# A Helical Minibinder Against a Bacterial Short-Chain Dehydrogenase

The target is a bacterial short-chain dehydrogenase, a member of a large family of enzymes that use nicotinamide cofactors to oxidize or reduce their substrates.

Target sequence: MDQCIVVTGASNGIGRAIANLFCEKNFPVVGIDLVAPKGKAKFQFMKADVSNKHELAKIGIAINAKNHSVLAVINNAAVQVEKGILETTEEEWDRVLSVNLKAIMLTTQSFFPFLKSGSSIVNLSSVHARATSKGMAAYVASKGAISALTRAMALELGEYGIRVNAINPGAVDTAMLQKGLARNASPGQALKKLQSSSPLNKLGSPNDIANLALFLVDPELAGNITGQEFYCDGGVTAKLASE

The binder is a minibinder of 94 residues, built mainly from helices.

Starting binder sequence: SFEKKKVAELMKQLKKEFKILKANFDNVDKSEFNYFIVSLEAVMKAFKKDDEDDETKEEMKELLRDIYDFINDNKNFKDLSKDILEELKEILND

In silico complex, binder last:
């Protein structure tokens, strides 16, 4: 019986890097997204809204038809709304929470039949779960909640031998980041500011996150690691704010 | 054991999905039925592994029999679940 990896938000950015790395390690990969990946994907792409349990059930049917088990679920799908608390609409708030947070519950419920002892779940959180900035209230709330949910899931799923951890990226060089920089009045200065906020003086790469996910998924390497958050942010959150 | 706890949870999930299916049998859409099918096949696979004690295996067989009888007696589901009905029949007649 082959073990597959399920990655949400797999068509671009961090999710695509994770999906590609597992393909390079010879795992079957099911990549879930609303938008098809550009170019030739190495993983099996399946279109679904992760906040819709019935669309996830169709993914379950496909996994079952291949007689696969699931070694890991990587919950990476997310949306960001660049609005403060006074400007965020109920619709935007609900959409952010549904995609970023509720979907973790839905993928867990939908794919639990395929999880085994030694399987794991990796939730993509953010540095915004610990330290944040203005203008992203719904997103920040969702990422803080993912950190808390990770602990709850680890306690509950541990009795099945399933580990649950979070990865908290900082600024990672993705299309999402580039779109945010392009909206800044001074994109070049904004980029330098992001780079200099890290002791390593650079943006993270999607592959930095993918390598950490690969480690956390491996029950031989990370078998005693569950309920934890791993900041992969170039040291940004290790710094006192006054400095 | 982890496996014994996993089977117990799978049984619980299938019982829940079967109850929902019975309560809505006139109005079940295909997407809701797919969720039930995944749960059913998970329990069928666990039964075929034959790793459980006799009491647990009997409980699984009773649930699978109840599901078989319900689907087989209900024309709405027979065409949607033909392959699974055949697999259930094999399990129940073994």
């Amino acid at each position: 019986m082959d073990q597959c990896i399920v990655v949400t938000g797999a068509s671009n950015g961090i999710g695509r890097a994770i999906a590609n790395l597992f393909c390079e390690k010879n795992f079957p990969v099911v990549g879930i997204d609303l938008v098809a990946p550009k170019g030739k994907a190495k993983f099996q792409f399946m279109k679904a809204d992760v906040s819709n349990k019935h669309e996830l059930a169709k993914i379950g049917i496909a996994i079952n038809a291949k007689n696969h088990s699931v070694l890991a679920v990587i919950n990476n799908a997310a949306v960001q709304v660049e609005k403060g608390i006074l400007e965020t609409t109920e619709e935007e708030w609900d959409r952010v929470l549904s995609v970023n947070l509720k979907a973790i519950m839905l993928t867990t419920q939908s794919f639990f039949p395929f999880l085994k002892s030694g399987s794991s779940i990796v939730n993509l959180s953010s540095v915004h779960a610990r330290a944040t900035s203005k203008g992203m209230a719904a997103y920040v709330a969702s990422k803080g909640a993912i950190s808390a949910l990770t602990r709850a899931m680890a306690l509950e799923l541990g009795e099945y031998g399933i580990r649950v951890n979070a990865i908290n990226p900082g600024a990672v060089d993705t299309a999402m980041l580039q779109k945010g920089l392009a909206r800044n009045a001074s994109p070049g200065q904004a980029l330098k500011k992001l780079q200099s906020s890290s002791p390593l003086n650079k943006l993270g790469s999607p592959n930095d996150i993918a390598n950490l996910a690969l480690f956390l998924v491996d029950p031989e390497l990370a078998g005693n690691i569950t309920g934890q958050e791993f900041y992969c942010d170039g040291g940004v959150t290790a710094k006192l704010a006054s400095e | 054991s982890f496996e014994k706890k996993k089977v117990a949870e799978l049984m619980k999930q299938l019982k829940k999905e079967f109850k929902i299916l019975k309560a809505n049998f006139d109005n079940v859409d295909k997407s809701e039925f797919n969720y039930f099918i995944v749960s059913l096949e998970a329990v069928m696979k666990a039964f075929k592994k034959d790793d459980e004690d006799d009491e647990t295996k009997e409980e699984m067989k009773e649930l699978l029999r109840d599901i078989y009888d319900f689907i087989n007696d209900n024309k709405n589901f027979k065409d949607l679940s033909k392959d699974i009905l055949e697999e259930l029949k094999e399990i129940l007649n073994d």

The modelled site has two neighboring parts. One is a target helix running from K53 to N64, with N67 in the loop beyond it. The other is formed by Q109 to F114, the loop residues L115 to S117, and the nearby stretch G158 to G161. Binder helix 1 lies along the second part, where F2, K5, K6, E9, L10 and Q13 face F112, P113, Y160 and their neighbors. Binder helix 2 mostly covers the first: N34, I37 and V38 meet A57, G60 and I61, while E41 and K45 reach N64. Y35 and V38 also touch the second part.

Structures and binding effects alike were calculated; none was measured. Each mutant is compared with the template, meaning the best design so far, and its edits are kept only if it replaces that template.

## S to E at position 31, E to L at position 32

This mutant changed two neighbors at the start of binder helix 2. It comes out far behind the template in the prediction, and the template stayed. S31 had rested against target H54, while E32 had no steady target contact. The mutant's interface could not be modelled reliably, so its new contacts are unknown. Glutamate is larger and charged where a small serine had fitted, which may have hurt, but leucine 32 could equally be responsible.

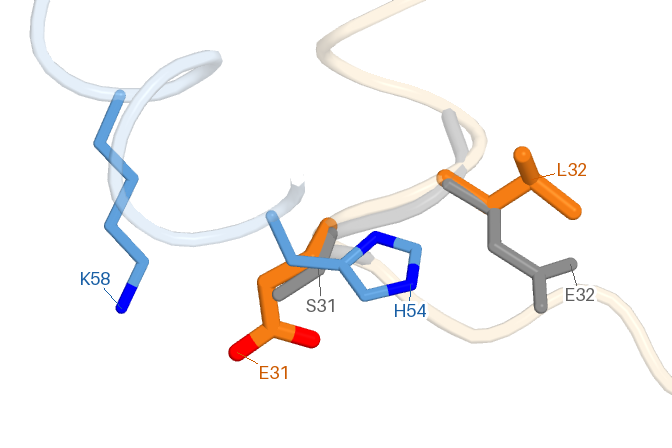
S to E at position 31 and E to L at position 32, laid onto the earlier pose near target H54 and K58; old side chains are gray, new ones orange and target residues blue. In every panel, a dashed line is a polar contact in that particular model; the text counts only contacts that most of the models share.

## L to M at position 10, E to D at position 41

Here one edit fell on each of the two main binding helices. Predicted affinity stays about level, and the template was retained. M10 kept the contacts of L10 with target F112 and P113, probably because both side chains are hydrophobic and similar in size. D41 still touched target N64 but lost the hydrogen bond that E41 had made. Contact between binder Q13 and F112 also disappeared.

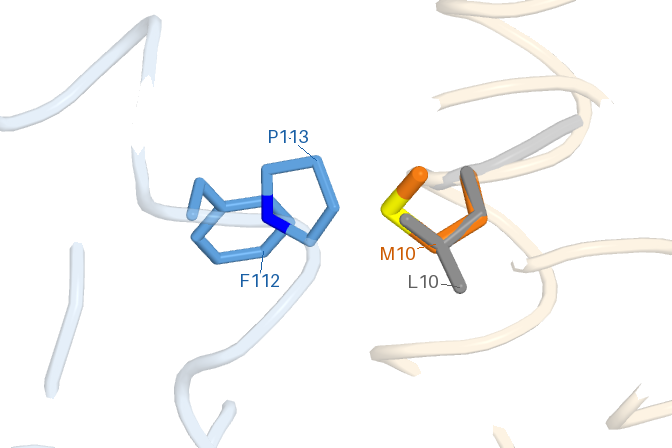
L to M at position 10, beside target F112 and P113.

## E to L at position 9, I to M at position 37

The next mutant replaced a charged residue on helix 1 and a hydrophobic one on helix 2. It is predicted to destabilize the complex severely, so neither edit was kept. E9 had lain against target F112 and Y160, with a hydrogen bond to Y160; I37 had covered I61. No dependable interface was modelled for the mutant. Methionine is longer and more flexible than isoleucine and may have suited I61 less well, but the pair does not show which edit did the harm.

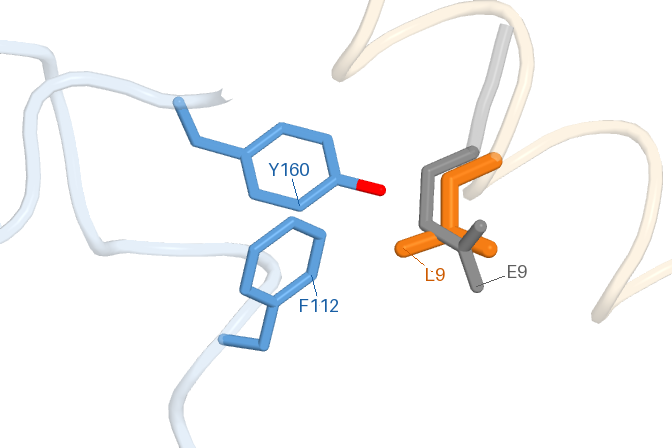
E to L at position 9, near target F112 and Y160.

## V to T at position 38, K to L at position 45

Both edits were on helix 2, one in its hydrophobic center and one at its polar end. Predicted affinity falls sharply, and the template remained in place. V38 had nestled among target G60, I61, P113 and F114, and K45 had formed hydrogen bonds to N64 and N67. The new contacts could not be resolved. Threonine brings a polar group into a largely hydrophobic pocket, and leucine cannot replace lysine's hydrogen bonds, so either change may have contributed.

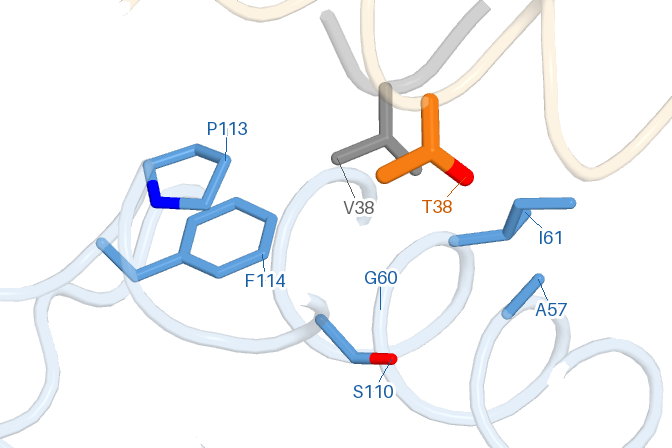
V to T at position 38, with target A57, G60, I61, S110, P113 and F114.

## L to Y at position 10, E to D at position 41

This mutant again carried aspartate at position 41, now with tyrosine at position 10. The prediction places it far behind the template, which was kept. L10 had sat against target F112 and P113, and the model gave no trustworthy replacement for that arrangement. Because the same aspartate was tolerated beside methionine 10, the comparison points to tyrosine. Its bulky aromatic ring is probably too large for the space that leucine and methionine fill.

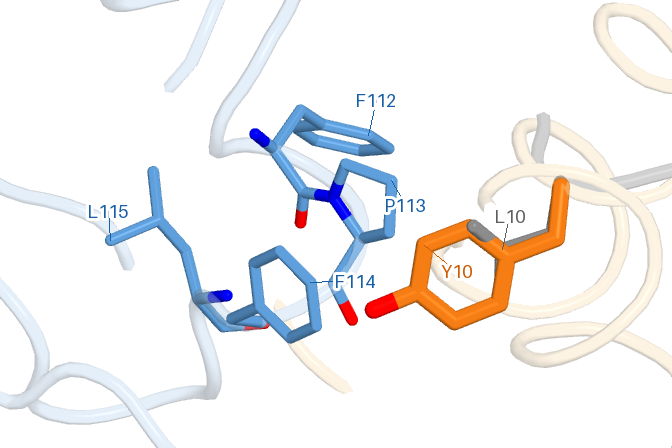
L to Y at position 10, laid onto the earlier pose with target F112, P113, F114 and L115.

## F to I at position 2, Q to W at position 13

Both edits lay on helix 1, near opposite ends of its contact surface. The mutant comes out behind in the prediction, and the template did not change. F2 had touched target S117, E159, Y160 and G161; I2 kept only S117 and Y160. W13 made just marginal contact with Q109 and P113. Contacts from K5 to E159, Y35 to S110 and I37 to I61 were lost, although A42 gained P113. Isoleucine's smaller, non-aromatic side chain may cover less of the site, but tryptophan's share is unknown.

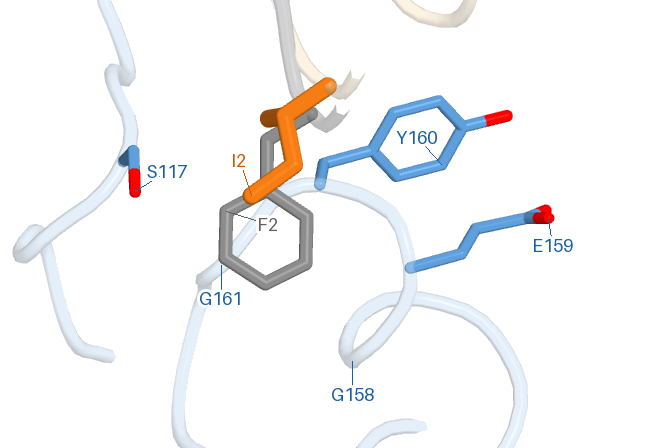
F to I at position 2, near target S117, G158, E159, Y160 and G161.

## K to R at position 6, E to D at position 32

This pair kept the charge at both positions while changing side-chain size. It is predicted to stabilize the complex, and the mutant became the new template, carrying R6 and D32. K6 had touched target F112 and P113 and hydrogen-bonded to the backbone of L115. R6 instead lay along K116, despite their like charges, and D32 came just within reach of H54. Q13 lost its contact with F112. These contacts do not readily explain the gain.

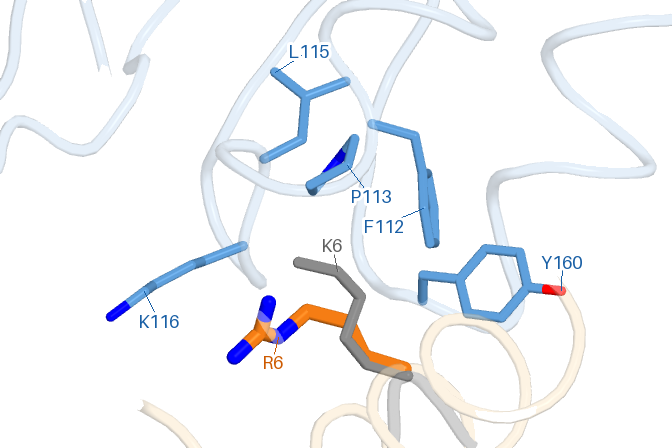
K to R at position 6, with target F112, P113, L115, K116 and Y160.

## R to V at position 6, E to N at position 9

Two charged residues one turn apart on helix 1 were replaced together. The predicted loss is large, and the template kept R6 and E9. R6 had lain along target K116, and E9 against F112 and Y160. The mutant's own contacts could not be modelled with confidence. Valine is much shorter than arginine and probably cannot reach as far across the target surface, though asparagine may also have played a part.

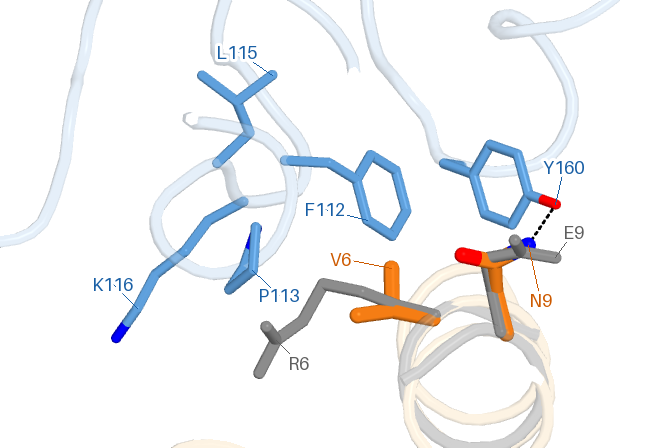
R to V at position 6 and E to N at position 9, near target F112, P113, L115, K116 and Y160.

## Y to M at position 35, V to K at position 38

These edits altered two central contacts on helix 2. Predicted binding is far weaker, and both original residues stayed in the template. Y35 had touched target K53, A57 and S110, with hydrogen bonds to S110 and the backbone of K53. V38 had filled the space around G60, I61, P113 and F114. No reliable new interface emerged. Methionine cannot supply tyrosine's hydroxyl, and lysine puts a charge in a hydrophobic pocket; the two effects cannot be separated.

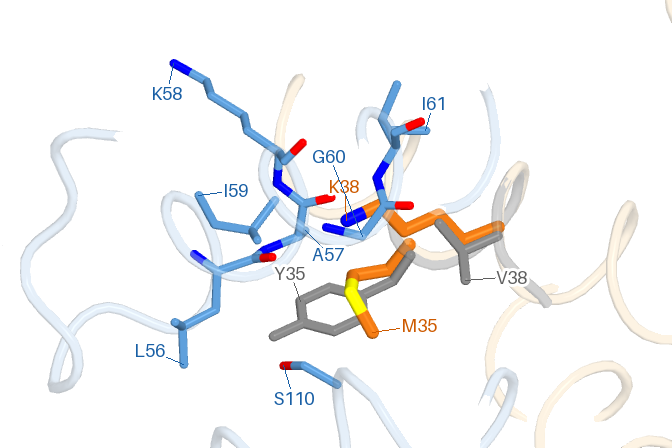
Y to M at position 35 and V to K at position 38, laid onto the earlier pose with target L56, A57, K58, I59, G60, I61 and S110.

## S to A at position 31, A to E at position 42

This mutant paired a small edit near target H54 with a larger one near P113. It falls far behind the template in the prediction, and neither edit was adopted. S31 had touched H54, and A42 had touched P113, but the mutant's contacts remain unresolved. Glutamate is much bulkier than alanine and charged, so it may fit poorly against proline. Alanine 31 cannot be cleared, however, because the edits were tested together.

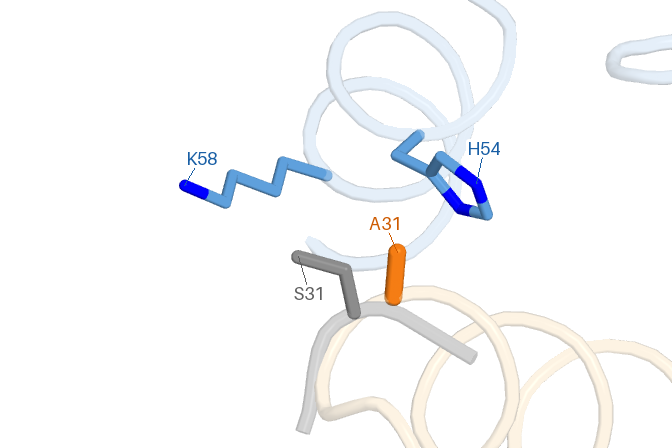
S to A at position 31, laid onto the earlier pose near target H54 and K58.

## Q to M at position 13, S to G at position 31

One edit added a hydrophobic side chain to helix 1; the other removed a side chain from helix 2. Predicted affinity rises, and the template now carried M13 and G31. Q13 had only grazed target F112 and P113, whereas M13 rested firmly against both. G31 kept slight contact with H54 and A57, while binder D29 gained a hydrogen bond to H54. Methionine's flexible, hydrophobic side chain plausibly suits F112 and P113, but glycine may share the credit.

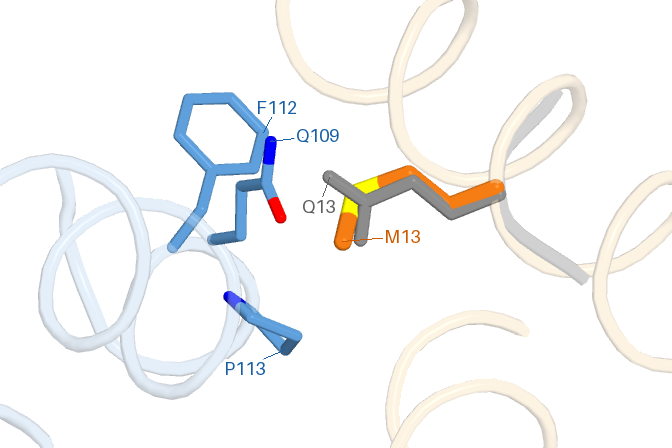
Q to M at position 13, with target Q109, F112 and P113.

## K to R at position 57, L to I at position 88

Both edits lay outside the interface, on binder helices 3 and 4. The prediction is essentially unchanged, and the template was retained. Neither position had a steady target contact before or after. Elsewhere, D32 gained a salt bridge with target K53, while A42 lost P113. Both substitutions preserve the character of the side chain, which fits the small effect.

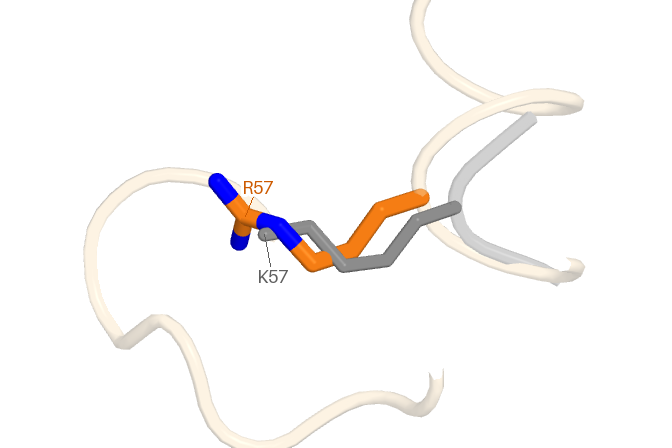
K to R at position 57, where no target residue is close enough to be drawn.

## L to A at position 40, E to S at position 41

These neighboring edits on helix 2 both shortened a side chain. The mutant comes out ahead in the prediction and became the template, with A40 and S41. Position 40 had no steady target contact in either version. E41 had rested against target N64, while S41 formed a hydrogen bond to it. A short polar side chain may suit asparagine here, though the part played by A40 is unknown. R6 lost a hydrogen bond to the backbone of P113.

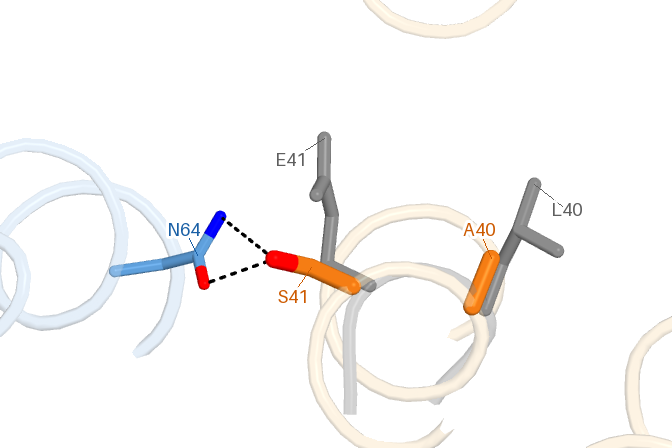
E to S at position 41 and L to A at position 40, near target N64.

## F to H at position 2, E to M at position 9

Two contact residues on helix 1 were changed together. Predicted affinity barely moves, so the template kept F2 and E9. H2 preserved the contacts of F2 with target S117, E159, Y160 and G161, and added a hydrogen bond to S117. M9 still touched F112 and Y160 but lost the hydrogen bond to Y160. The gain and the loss may have offset each other.

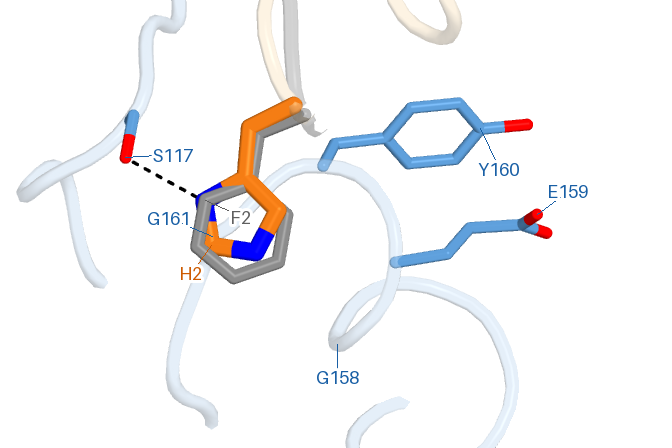
F to H at position 2, with target S117, G158, E159, Y160 and G161.

## R to H at position 6, V to A at position 7

This mutant edited adjacent residues on helix 1. It is predicted to destabilize the complex, and R6 and V7 stayed. R6 had lain along target K116, with a hydrogen bond to the backbone of L115. H6 touched F112 instead and hydrogen-bonded to the backbones of F112 and L115. Position 7 had no steady target contact in either version. The contacts alone do not account for the loss.

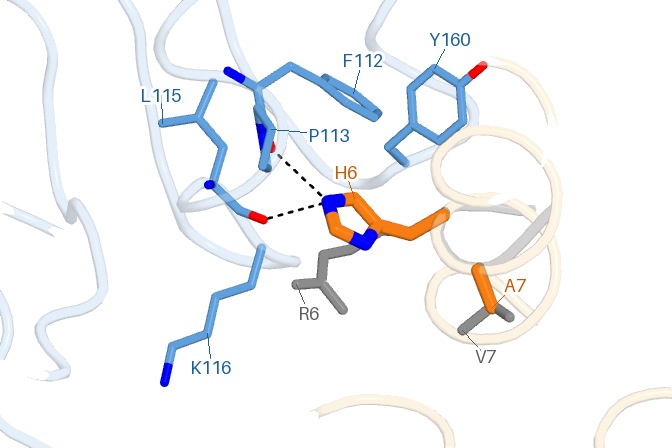
R to H at position 6 and V to A at position 7, near target F112, P113, L115, K116 and Y160.

## F to H at position 2, K to E at position 49

Histidine 2 appeared again, now with a charge reversal on helix 2. The mutant is predicted to bind about as well as the template, which was not replaced. H2 again kept the contacts of F2 and added a hydrogen bond to target S117. K49 had stood near K116 with like charge, whereas E49 formed a salt bridge with it. Exposed polar contacts often bring little net gain, which may be the case here.

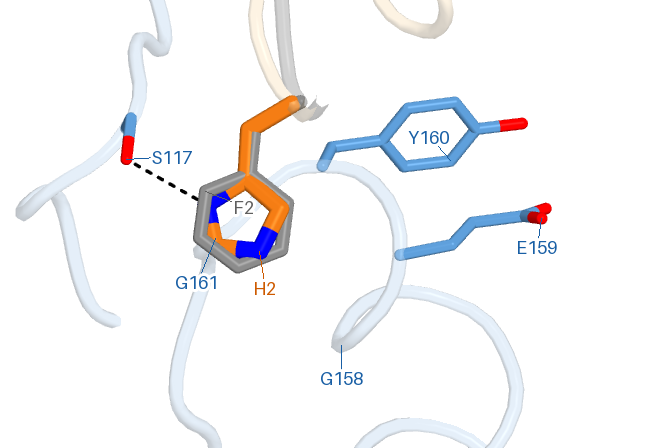
F to H at position 2, beside target S117, G158, E159, Y160 and G161.

## The final design

The best design overall is the template formed by L to A at position 40 and E to S at position 41, which also carries R6, M13, G31 and D32. It is predicted to bind far better than the starting design, with a confidently modelled interface.

Final binder sequence: SFEKKRVAELMKMLKKEFKILKANFDNVDKGDFNYFIVSASAVMKAFKKDDEDDETKEEMKELLRDIYDFINDNKNFKDLSKDILEELKEILND

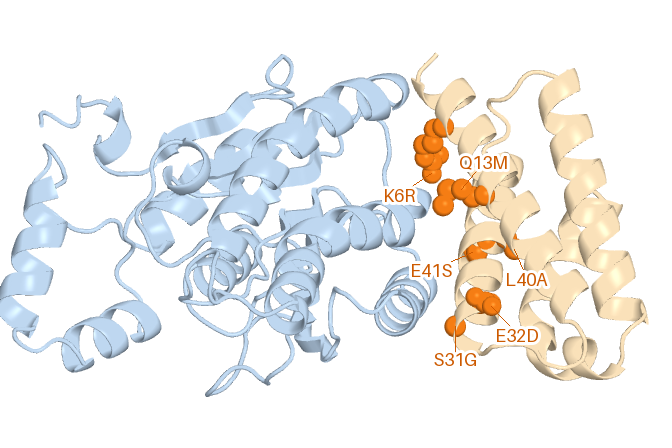
The whole final complex, with the target in pale blue, the binder in pale orange and the side chains that differ from the start as orange spheres.

## What this target wants from a binder

On helix 1, the predictions favor a hydrophobic surface facing target F112 and P113. Leucine or methionine serves at position 10, while tyrosine is best avoided. Methionine 13 belongs to a favorable pair. At position 2, phenylalanine and histidine rank alike; isoleucine appeared only in a weaker pair. Arginine is the favored choice at position 6, since valine and histidine both came in losing pairs. Position 9 accepts glutamate or methionine, so its hydrogen bond to Y160 does not seem essential.

On helix 2, the predictions favor keeping valine 38 against G60, I61, P113 and F114, since both mutants with a polar or charged residue there lost heavily. Y35 and K45 offer hydrogen bonds worth preserving, though their replacements were never tested alone. Short, polar serine is favored at position 41 near N64, and glycine at position 31 near H54, each with credit shared with a partner edit. A bulky charge at position 42, against P113, is a risk. At position 49, swapping the charge to pair with K116 brought no predicted advantage.